Interviewer: What is the target, and where is the site?

Designer: It is an ESAT-6-like protein from Mycobacteriaceae, and the site is mostly helical, with a little loop. All structures and binding effects here are computed, not measured.

Interviewer: The target sequence is: MSTDITVQFERTRQLAAELDAEAAKVKQILEEETALMADIGGMWSGTASEQFNQQYREWNKEADEEAQALDQLCAAVHAGIDTLNTTESDVAGMFT

The starting antibody Fv is: VH: QVQLQESGPGLVAPSQSLSITCTVSGFSLISYHVNWVRQPPGKGLEWLGMIKSDGTTYYNSALKSRLSISKDNSKSQVFLKMNSLHTDDTARYYCARDQLTRLAYWGQGTTLTVSS VL: DIVLTQSPASLSASVGETVTITCRASGNIGWELAWYQQKQGKSPQLLVYYADILKDGVPSRFSGSGSGTQYSLKINSLQPDDFGSYYCQHLGLDPKTFGGGTKLEIK

Co-folded model of the target and the binder:
């Protein structure tokens, strides 16, 4: 019983770490694309620049919201793991 | 809620070293960059450097030889170290979270006075 | 490195007036400019980013404009709470250059 619970917690921690790493990669891509789009915008003028500016602003808003959602997801997973560890420790203490 | 809080020694003698800690909450340091900015009394903002989510560091070129930024992701702490302090380093020191290049979240800052 | 020149360095105005603060970049930075407000004794607060996008919760009497090398922050119908210092910032990856600041004082 204790070994099975310990394996489940370890697997869950590994998955949370993988989620953190993937979220970090997504945020890095968002930052790099934002910088690239700012660079492209600096090269254009006229109507094309104004149309691109509209899409760039919408992109920045969406990128910001996505980064925040990834943070909330990662935080929720880690909070859940902390709750499980506390509950398991309390149950184990009842039998010793 | 995203929060940053600076803590430091307050008063330090010239030629000594500074260490200031930025403690963060509401976000992970593996996900966001943290910047250091200072403001001498009655003067403007000066960017000192940043540590990226991946641990890469960048510094103000005029101060680079005296600065070191590091972090402990598990403790949610970012550290600013500055060597060879001079009275001109007297300032309020801020940490701020980068949000797609802009500094959207700031700490309250901590004052460092460099005086004999 | 990009140098940002703010003008004026200081400005006196009355409640209800409209003011404009300018920021000039030494090279083309496109839309990569932010504005910050700093009230006395407080931390800077982001007002505008990408030249003209208002941060959520900032009153609509604030507006940013410009691109390339010339940028402005406009404050309509000044309120007592608007007095303080204003800074522009280049949003580049490195370094993150600030303008010299504009102090907005009550007349």
């Amino acid at each position: 019983m204790s070994t099975d619970i310990t394996v489940q917690f370890e697997r869950t921690r590994q998955l949370a770490a993988e989620l953190d790493a993937e979220a970090a990669k997504v945020k890095q891509i968002l930052e790099e694309e934002t910088a690239l789009m700012a660079d492209i915008g600096g090269m254009w003028s006229g109507t094309a620049s104004e149309q691109f500016n509209q899409q760039y602003r919408e992109w920045n808003k969406e990128a910001d919201e996505e980064a925040q959602a990834l943070d909330q997801l990662c935080a929720a997973v880690h909070a859940g793991i902390d709750t499980l560890n506390t509950t398991e420790s309390d149950v184990a203490g009842m039998f010793t | 809620q995203v929060q940053l809080q600076e803590s430091g020694p307050g008063l330090v003698a010239p030629s000594q070293s500074l260490s200031i800690t930025c403690t963060v909450s509401g976000f992970s340091l593996i996900s966001y960059h943290v910047n250091w900015v200072r403001q001498p009394p009655g003067k403007g903002l000066e960017w000192l450097g940043m540590i990226k989510s991946d641990g890469t560091t960048y510094y103000n070129s005029a101060l680079k030889s005296r600065l070191s930024i590091s972090k402990d992701n598990s403790k949610s702490q970012v550290f600013l170290k500055m060597n060879s302090l001079h009275t001109d380093d007297t300032a309020r020191y801020y940490c701020a979270r980068d949000q797609l290049t802009r500094l959207a979240y700031w700490g309250q800052g901590t004052t460092l006075t460099v005086s004999s | 490195d990009i140098v940002l020149t703010q003008s004026p360095a200081s400005l006196s105005a009355s409640v209800g007036e409209t003011v404009t603060i300018t920021c000039r970049a030494s090279g083309n930075i496109g839309w990569e400019l932010a504005w910050y407000q700093q009230k006395q004794g407080k931390s800077p607060q982001l007002l505008v980013y990408y030249a003209d996008i208002l941060k959520d919760g900032v009153p609509s009497r604030f507006s940013g404009s410009g691109s390339g090398t010339q940028y402005s922050l406009k404050i309509n119908s000044l309120q007592p709470d608007d007095f303080g210092s204003y800074y522009c910032q280049h949003l580049g990856l490195d370094p993150k250059t600030f303008g010299g600041g504009t102090k907005l004082e009550i007349k």

Designer: Numbering runs sequentially along each chain. Binder residues are marked heavy or light; the rest are the target's. The starting design, our first incumbent, has no reliable pose.

Interviewer: True or false: with heavy tyrosine 32 to histidine, predicted binding falls below the incumbent's.

Designer: False; it improves, and this mutant takes over. A pose emerges in which heavy His32, in CDR-H1, hydrogen-bonds to Lys27 and Asp71. Histidine can both donate and accept, which may suit that pair.

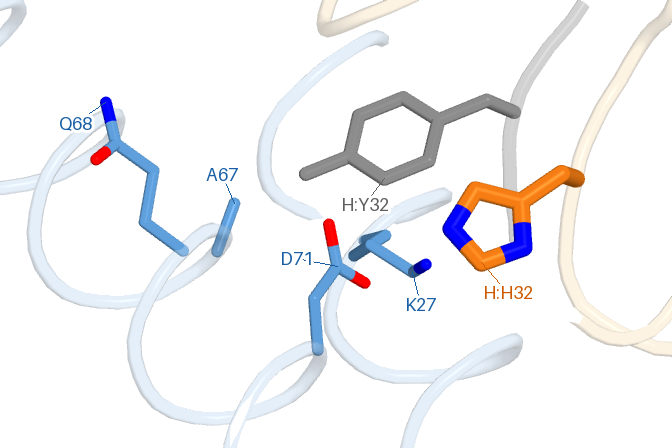
Heavy tyrosine 32 to histidine beside Lys27 and Asp71, with the old side chain gray, the new one orange and target residues blue. Here and below, any dashes link polar atoms that lie close in one sampled model; the description keeps to bonds found in a majority of the models.

Interviewer: Classify heavy glutamine 99 to tyrosine with light glutamate 32 to isoleucine: is predicted affinity enhanced, reduced or unchanged?

Designer: Enhanced, so both replacements stay. In CDR-H3, heavy Gln99 only grazes the target, whereas heavy Tyr99 rests against Lys27, Glu31 and Ala67 and hydrogen-bonds to the Lys27 backbone. Light Ile32 keeps the Ala38 contact but loses glutamate's bond to Tyr56. The pose shifts, and heavy His32 loses its hydrogen bonds. The added packing probably outweighs these losses.

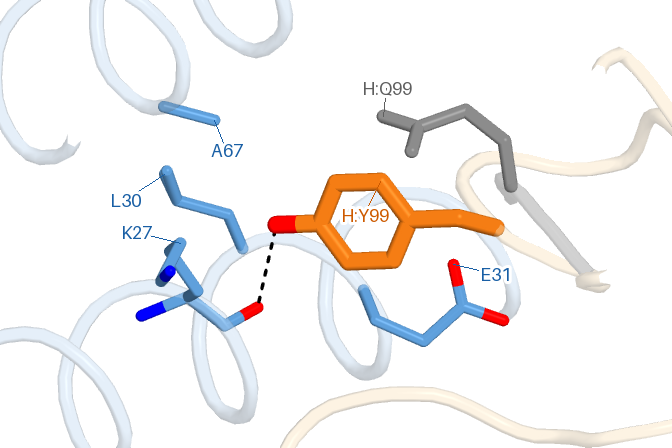
Heavy glutamine 99 to tyrosine near Lys27, Glu31 and Ala67, with the old binder laid onto the new pose.

Interviewer: What do heavy isoleucine 30 to valine and light tyrosine 49 to arginine do to predicted binding?

Designer: They weaken it greatly, leaving no dependable pose. In the incumbent, heavy Ile30 lies against Ala24, and light Tyr49, a framework residue, merely brushes Asn60. Those contacts hardly explain such a collapse.

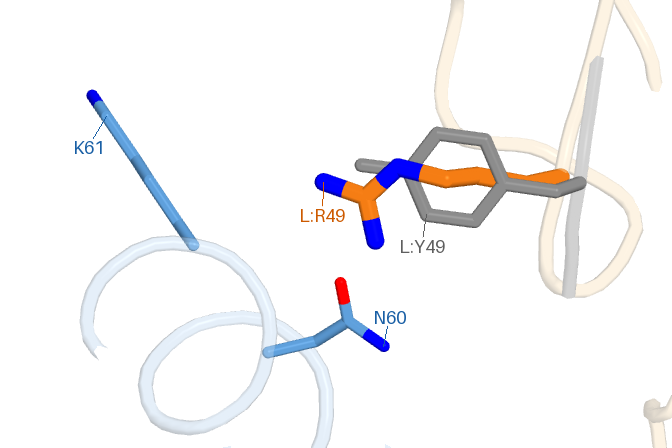
Light tyrosine 49 to arginine near Asn60 and Lys61, with the mutant laid onto the earlier pose.

Interviewer: True or false: heavy histidine 32 to tyrosine with heavy histidine 33 to asparagine strengthens predicted binding.

Designer: True, and this becomes the incumbent. Heavy Tyr32 keeps the Lys27 packing and reaches Asp71, adding packing and a hydrogen bond. Heavy Asn33 retains histidine's bond to Glu31 without its packing. Tyrosine's reach may suit the shifted pose, though either replacement could be responsible.

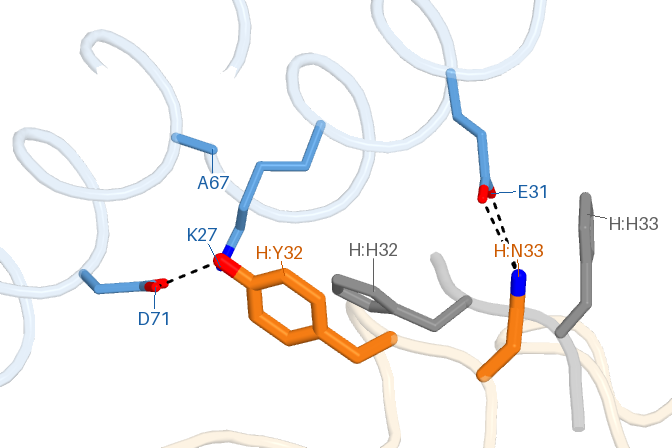
Heavy histidine 32 to tyrosine and histidine 33 to asparagine, with Lys27, Glu31 and Asp71.

Interviewer: True or false: with heavy tyrosine 99 to isoleucine and light isoleucine 53 to glutamine, predicted binding no longer matches the incumbent's.

Designer: True; it is far weaker. Heavy Ile99 only skims Lys27 and Glu31, losing the ring's packing and the backbone bond. Light Gln53, in CDR-L2, gives up isoleucine's contact with Arg57. Either loss may matter.

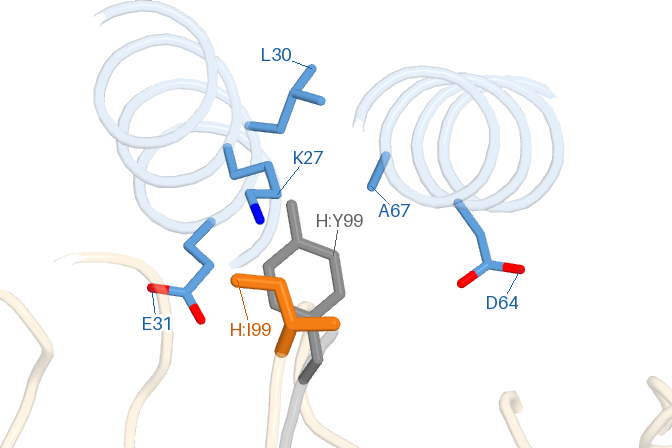
Heavy tyrosine 99 to isoleucine near Lys27, Glu31 and Ala67.

Interviewer: How would you classify the predicted effect of heavy tyrosine 32 to serine with heavy tyrosine 99 to valine?

Designer: Strongly affinity-reducing. Both smaller side chains lose the tyrosines' packing and hydrogen bonds, and the pose moves. They seem too short to cover the surface around Lys27.

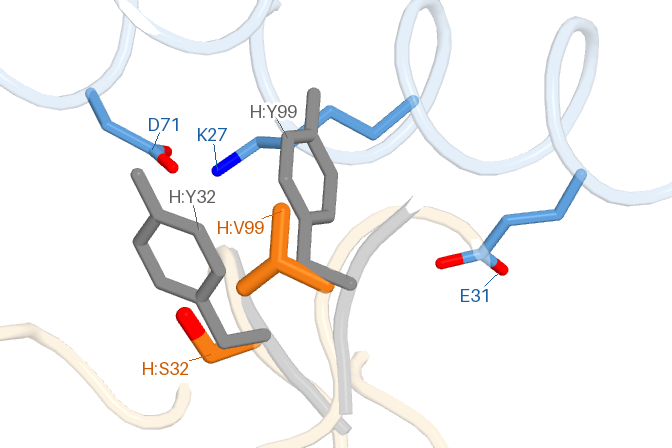
Heavy tyrosine 32 to serine and tyrosine 99 to valine near Lys27, Glu31 and Asp71, with the old binder laid onto the new pose.

Interviewer: What do light tryptophan 31 to isoleucine and light tyrosine 50 to isoleucine do to modelled binding?

Designer: They strengthen it, and both carry forward. Light Trp31 lies on Gly41 and Asn53; its replacement meets Asn53, Tyr56 and Arg57. Light Ile50 gives up tyrosine's contacts with Asn53 and Arg57, including a hydrogen bond, and packs against Tyr56 and Asn60. Compact side chains may seat this helix better, as the backbones of heavy Ile30 and Leu100 gain bonds to Gln28 and Asn60, respectively.

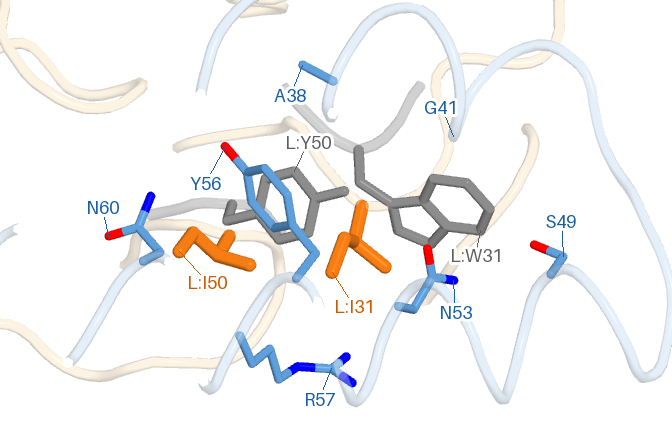
Light tryptophan 31 to isoleucine and tyrosine 50 to isoleucine, with Asn53, Tyr56, Arg57 and Asn60.

Interviewer: True or false: heavy aspartate 54 to leucine with heavy tyrosine 99 to arginine improves predicted binding.

Designer: False; it gets much weaker. Heavy Leu54, in CDR-H2, removes a negative charge near Glu32 and contacts Gln28. Heavy Arg99 forms a salt bridge with Asp71, but trades tyrosine's hold on Lys27 and Glu31 for a positive charge beside Lys27, a likely cost.

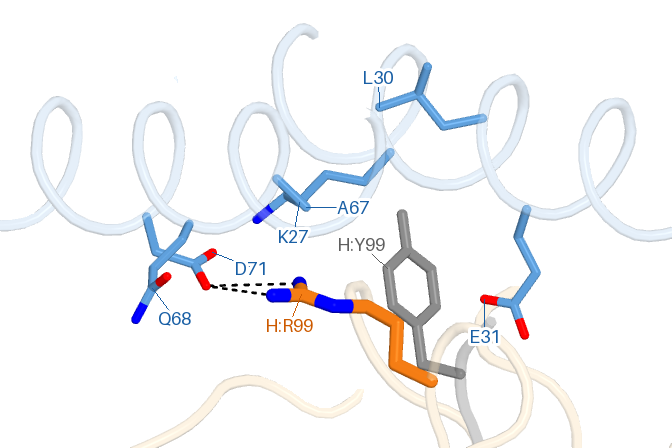
Heavy tyrosine 99 to arginine near Lys27, Ala67 and Asp71.

Interviewer: True or false: with heavy isoleucine 30 to leucine and heavy tyrosine 32 to histidine, predicted binding drops below the incumbent's.

Designer: False; it is about equal, so the incumbent stays. Heavy Leu30 loosens from Ala24 and Gln28, and heavy His32 keeps Lys27 but loses Asp71. New contacts, including a salt bridge from heavy Lys52 to Glu32, may compensate.

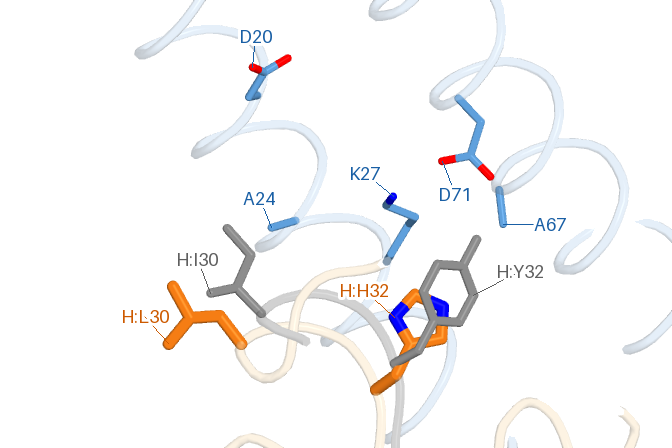
Heavy isoleucine 30 to leucine and tyrosine 32 to histidine, with Ala24, Lys27 and Asp71.

Interviewer: Classify the predicted effect of heavy threonine 101 to glycine with light isoleucine 50 to tyrosine.

Designer: Affinity-reducing. Heavy Gly101 loses threonine's hydrogen bond to Tyr56. Light Tyr50 keeps isoleucine's packing and adds bonds to Tyr56, Asn60 and Arg57, so contacts alone explain this poorly. Glycine may make CDR-H3 too flexible.

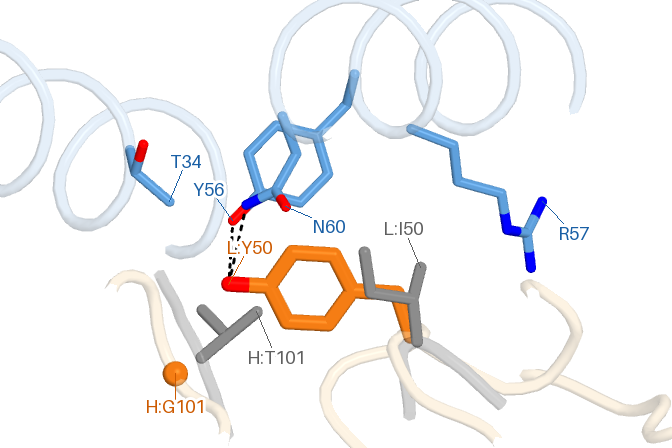
Heavy threonine 101 to glycine and light isoleucine 50 to tyrosine, with Tyr56, Arg57 and Asn60.

Interviewer: What do heavy tyrosine 32 to histidine and heavy serine 53 to alanine do to predicted binding?

Designer: Nothing notable, and neither is kept. Heavy His32 again holds Lys27 without Asp71, while heavy Ala53 touches Gln28 as serine does. The Asp71 bond appears dispensable.

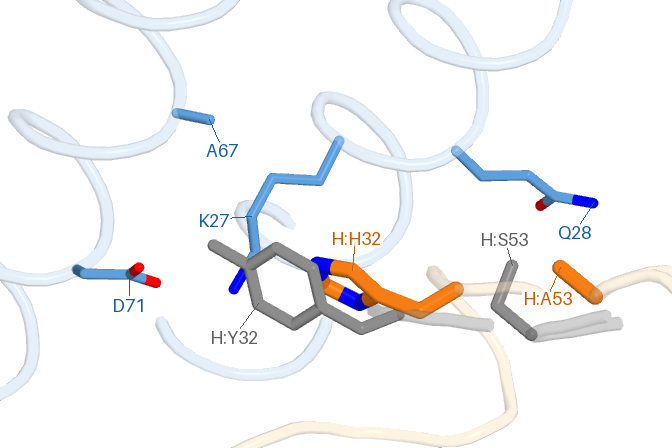
Heavy tyrosine 32 to histidine and serine 53 to alanine, with Lys27, Gln28 and Asp71.

Interviewer: True or false: heavy tyrosine 99 to arginine with light isoleucine 31 to tryptophan strengthens predicted binding.

Designer: False; it falls sharply, and no credible pose remains. The mutant gives up heavy Tyr99 at Lys27 and light Ile31 at Tyr56. Earlier designs find a pose with light Trp31, so suspicion leans toward the arginine.

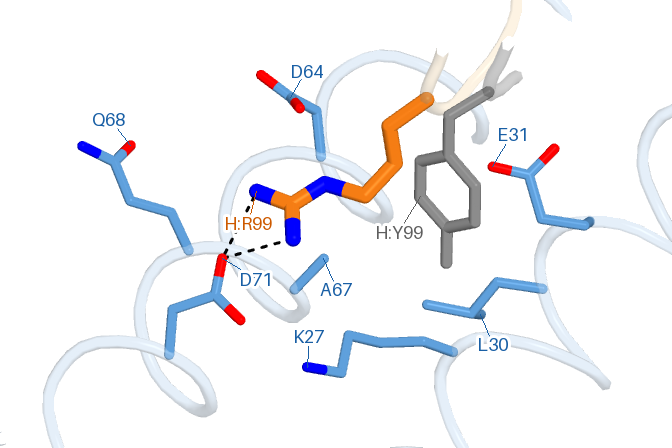
Heavy tyrosine 99 to arginine near Lys27, Glu31 and Asp71.

Interviewer: True or false: with heavy tyrosine 99 to asparagine alone, predicted binding falls short of the incumbent's.

Designer: True, by a wide margin. Heavy Asn99 loses the tyrosine's contacts and just grazes Asp64. The pose shifts, and CDR-H1 loses contacts with Ala24, Lys27 and Gln28. This lone replacement suggests that the tyrosine anchors its neighbors too.

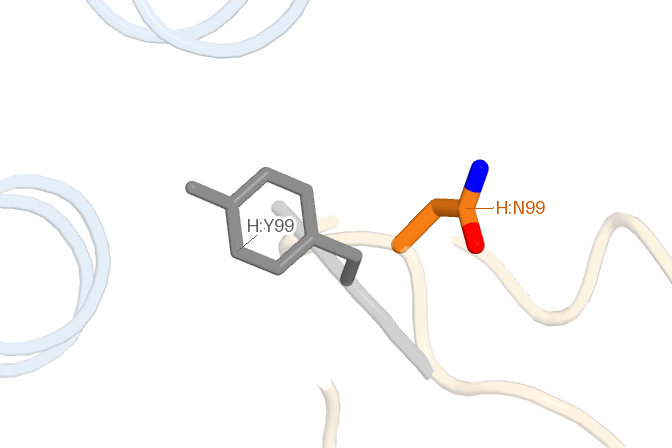
Heavy tyrosine 99 to asparagine, with the old binder laid onto the new pose and no target residue close enough to draw.

Interviewer: Classify light asparagine 28 to glycine by its predicted effect.

Designer: Affinity-reducing. Light Asn28, in CDR-L1, rests on Gly42 and hydrogen-bonds to the backbone of Trp44 in the target's loop. Glycine has no side chain to do either, which probably frees this edge of the interface.

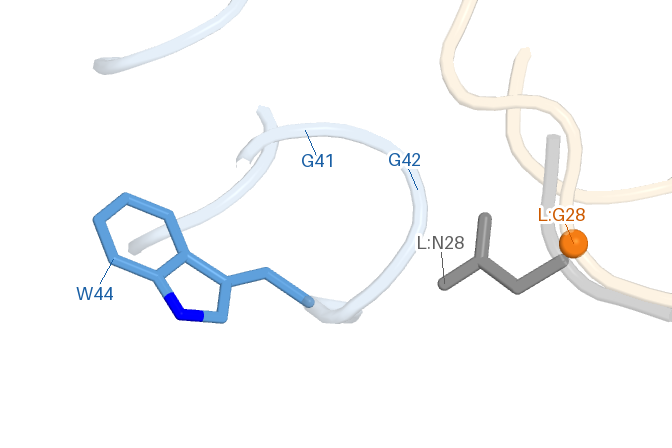
Light asparagine 28 to glycine beside Gly42 and Trp44.

Interviewer: What do heavy isoleucine 30 to glutamate and heavy leucine 100 to asparagine do to predicted binding?

Designer: They weaken it. Heavy Glu30 loses the Ala24 packing and the backbone bond to Gln28. Heavy Asn100 keeps its backbone bonds and Thr34 contact, but lets go of Ala63 and Asp64. Polar side chains seem to suit these alanine surfaces less well.

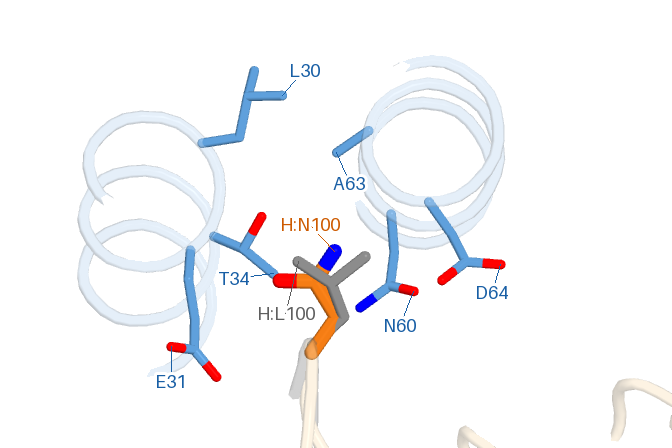
Heavy leucine 100 to asparagine near Thr34, Ala63 and Asp64.

Interviewer: Which design is best overall?

Designer: The one combining heavy Asn33 and Tyr99 with light Ile31, Ile32 and Ile50. Its predicted binding is far better than the start's, though the interface is only moderately certain.

Its sequence is: VH: QVQLQESGPGLVAPSQSLSITCTVSGFSLISYNVNWVRQPPGKGLEWLGMIKSDGTTYYNSALKSRLSISKDNSKSQVFLKMNSLHTDDTARYYCARDYLTRLAYWGQGTTLTVSS VL: DIVLTQSPASLSASVGETVTITCRASGNIGIILAWYQQKQGKSPQLLVYIADILKDGVPSRFSGSGSGTQYSLKINSLQPDDFGSYYCQHLGLDPKTFGGGTKLEIK

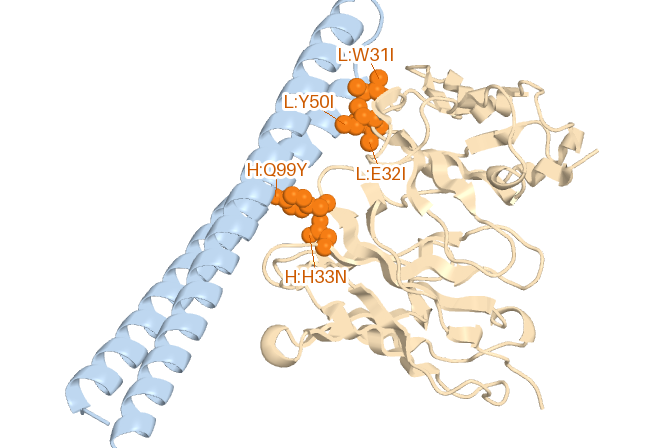
The final complex, with the target pale blue, the binder pale orange and side chains that differ from the start as orange spheres.

Interviewer: What does this target want from a binder?

Designer: Above all, the predictions favor heavy Tyr99, with its ring against Lys27, Glu31 and Ala67 and a hydrogen bond to the target's backbone. Heavy position 32 takes tyrosine or histidine against Lys27, while heavy Ile30 and Leu100 supply nonpolar packing. Around Tyr56, they favor isoleucines at light 31, 32 and 50, although none is tested alone. Polar contacts complete the model: light Asn28 to the Trp44 backbone, heavy Asn33 to Glu31, heavy Thr101 to Tyr56, and salt bridges from heavy Arg102 to Asp64 and light Asp52 to Arg57.

They disfavor smaller or positively charged side chains at heavy 99, glycine at light 28, and making heavy 30 and 100 polar together. Extra hydrogen bonds or salt bridges do not by themselves ensure better predicted binding.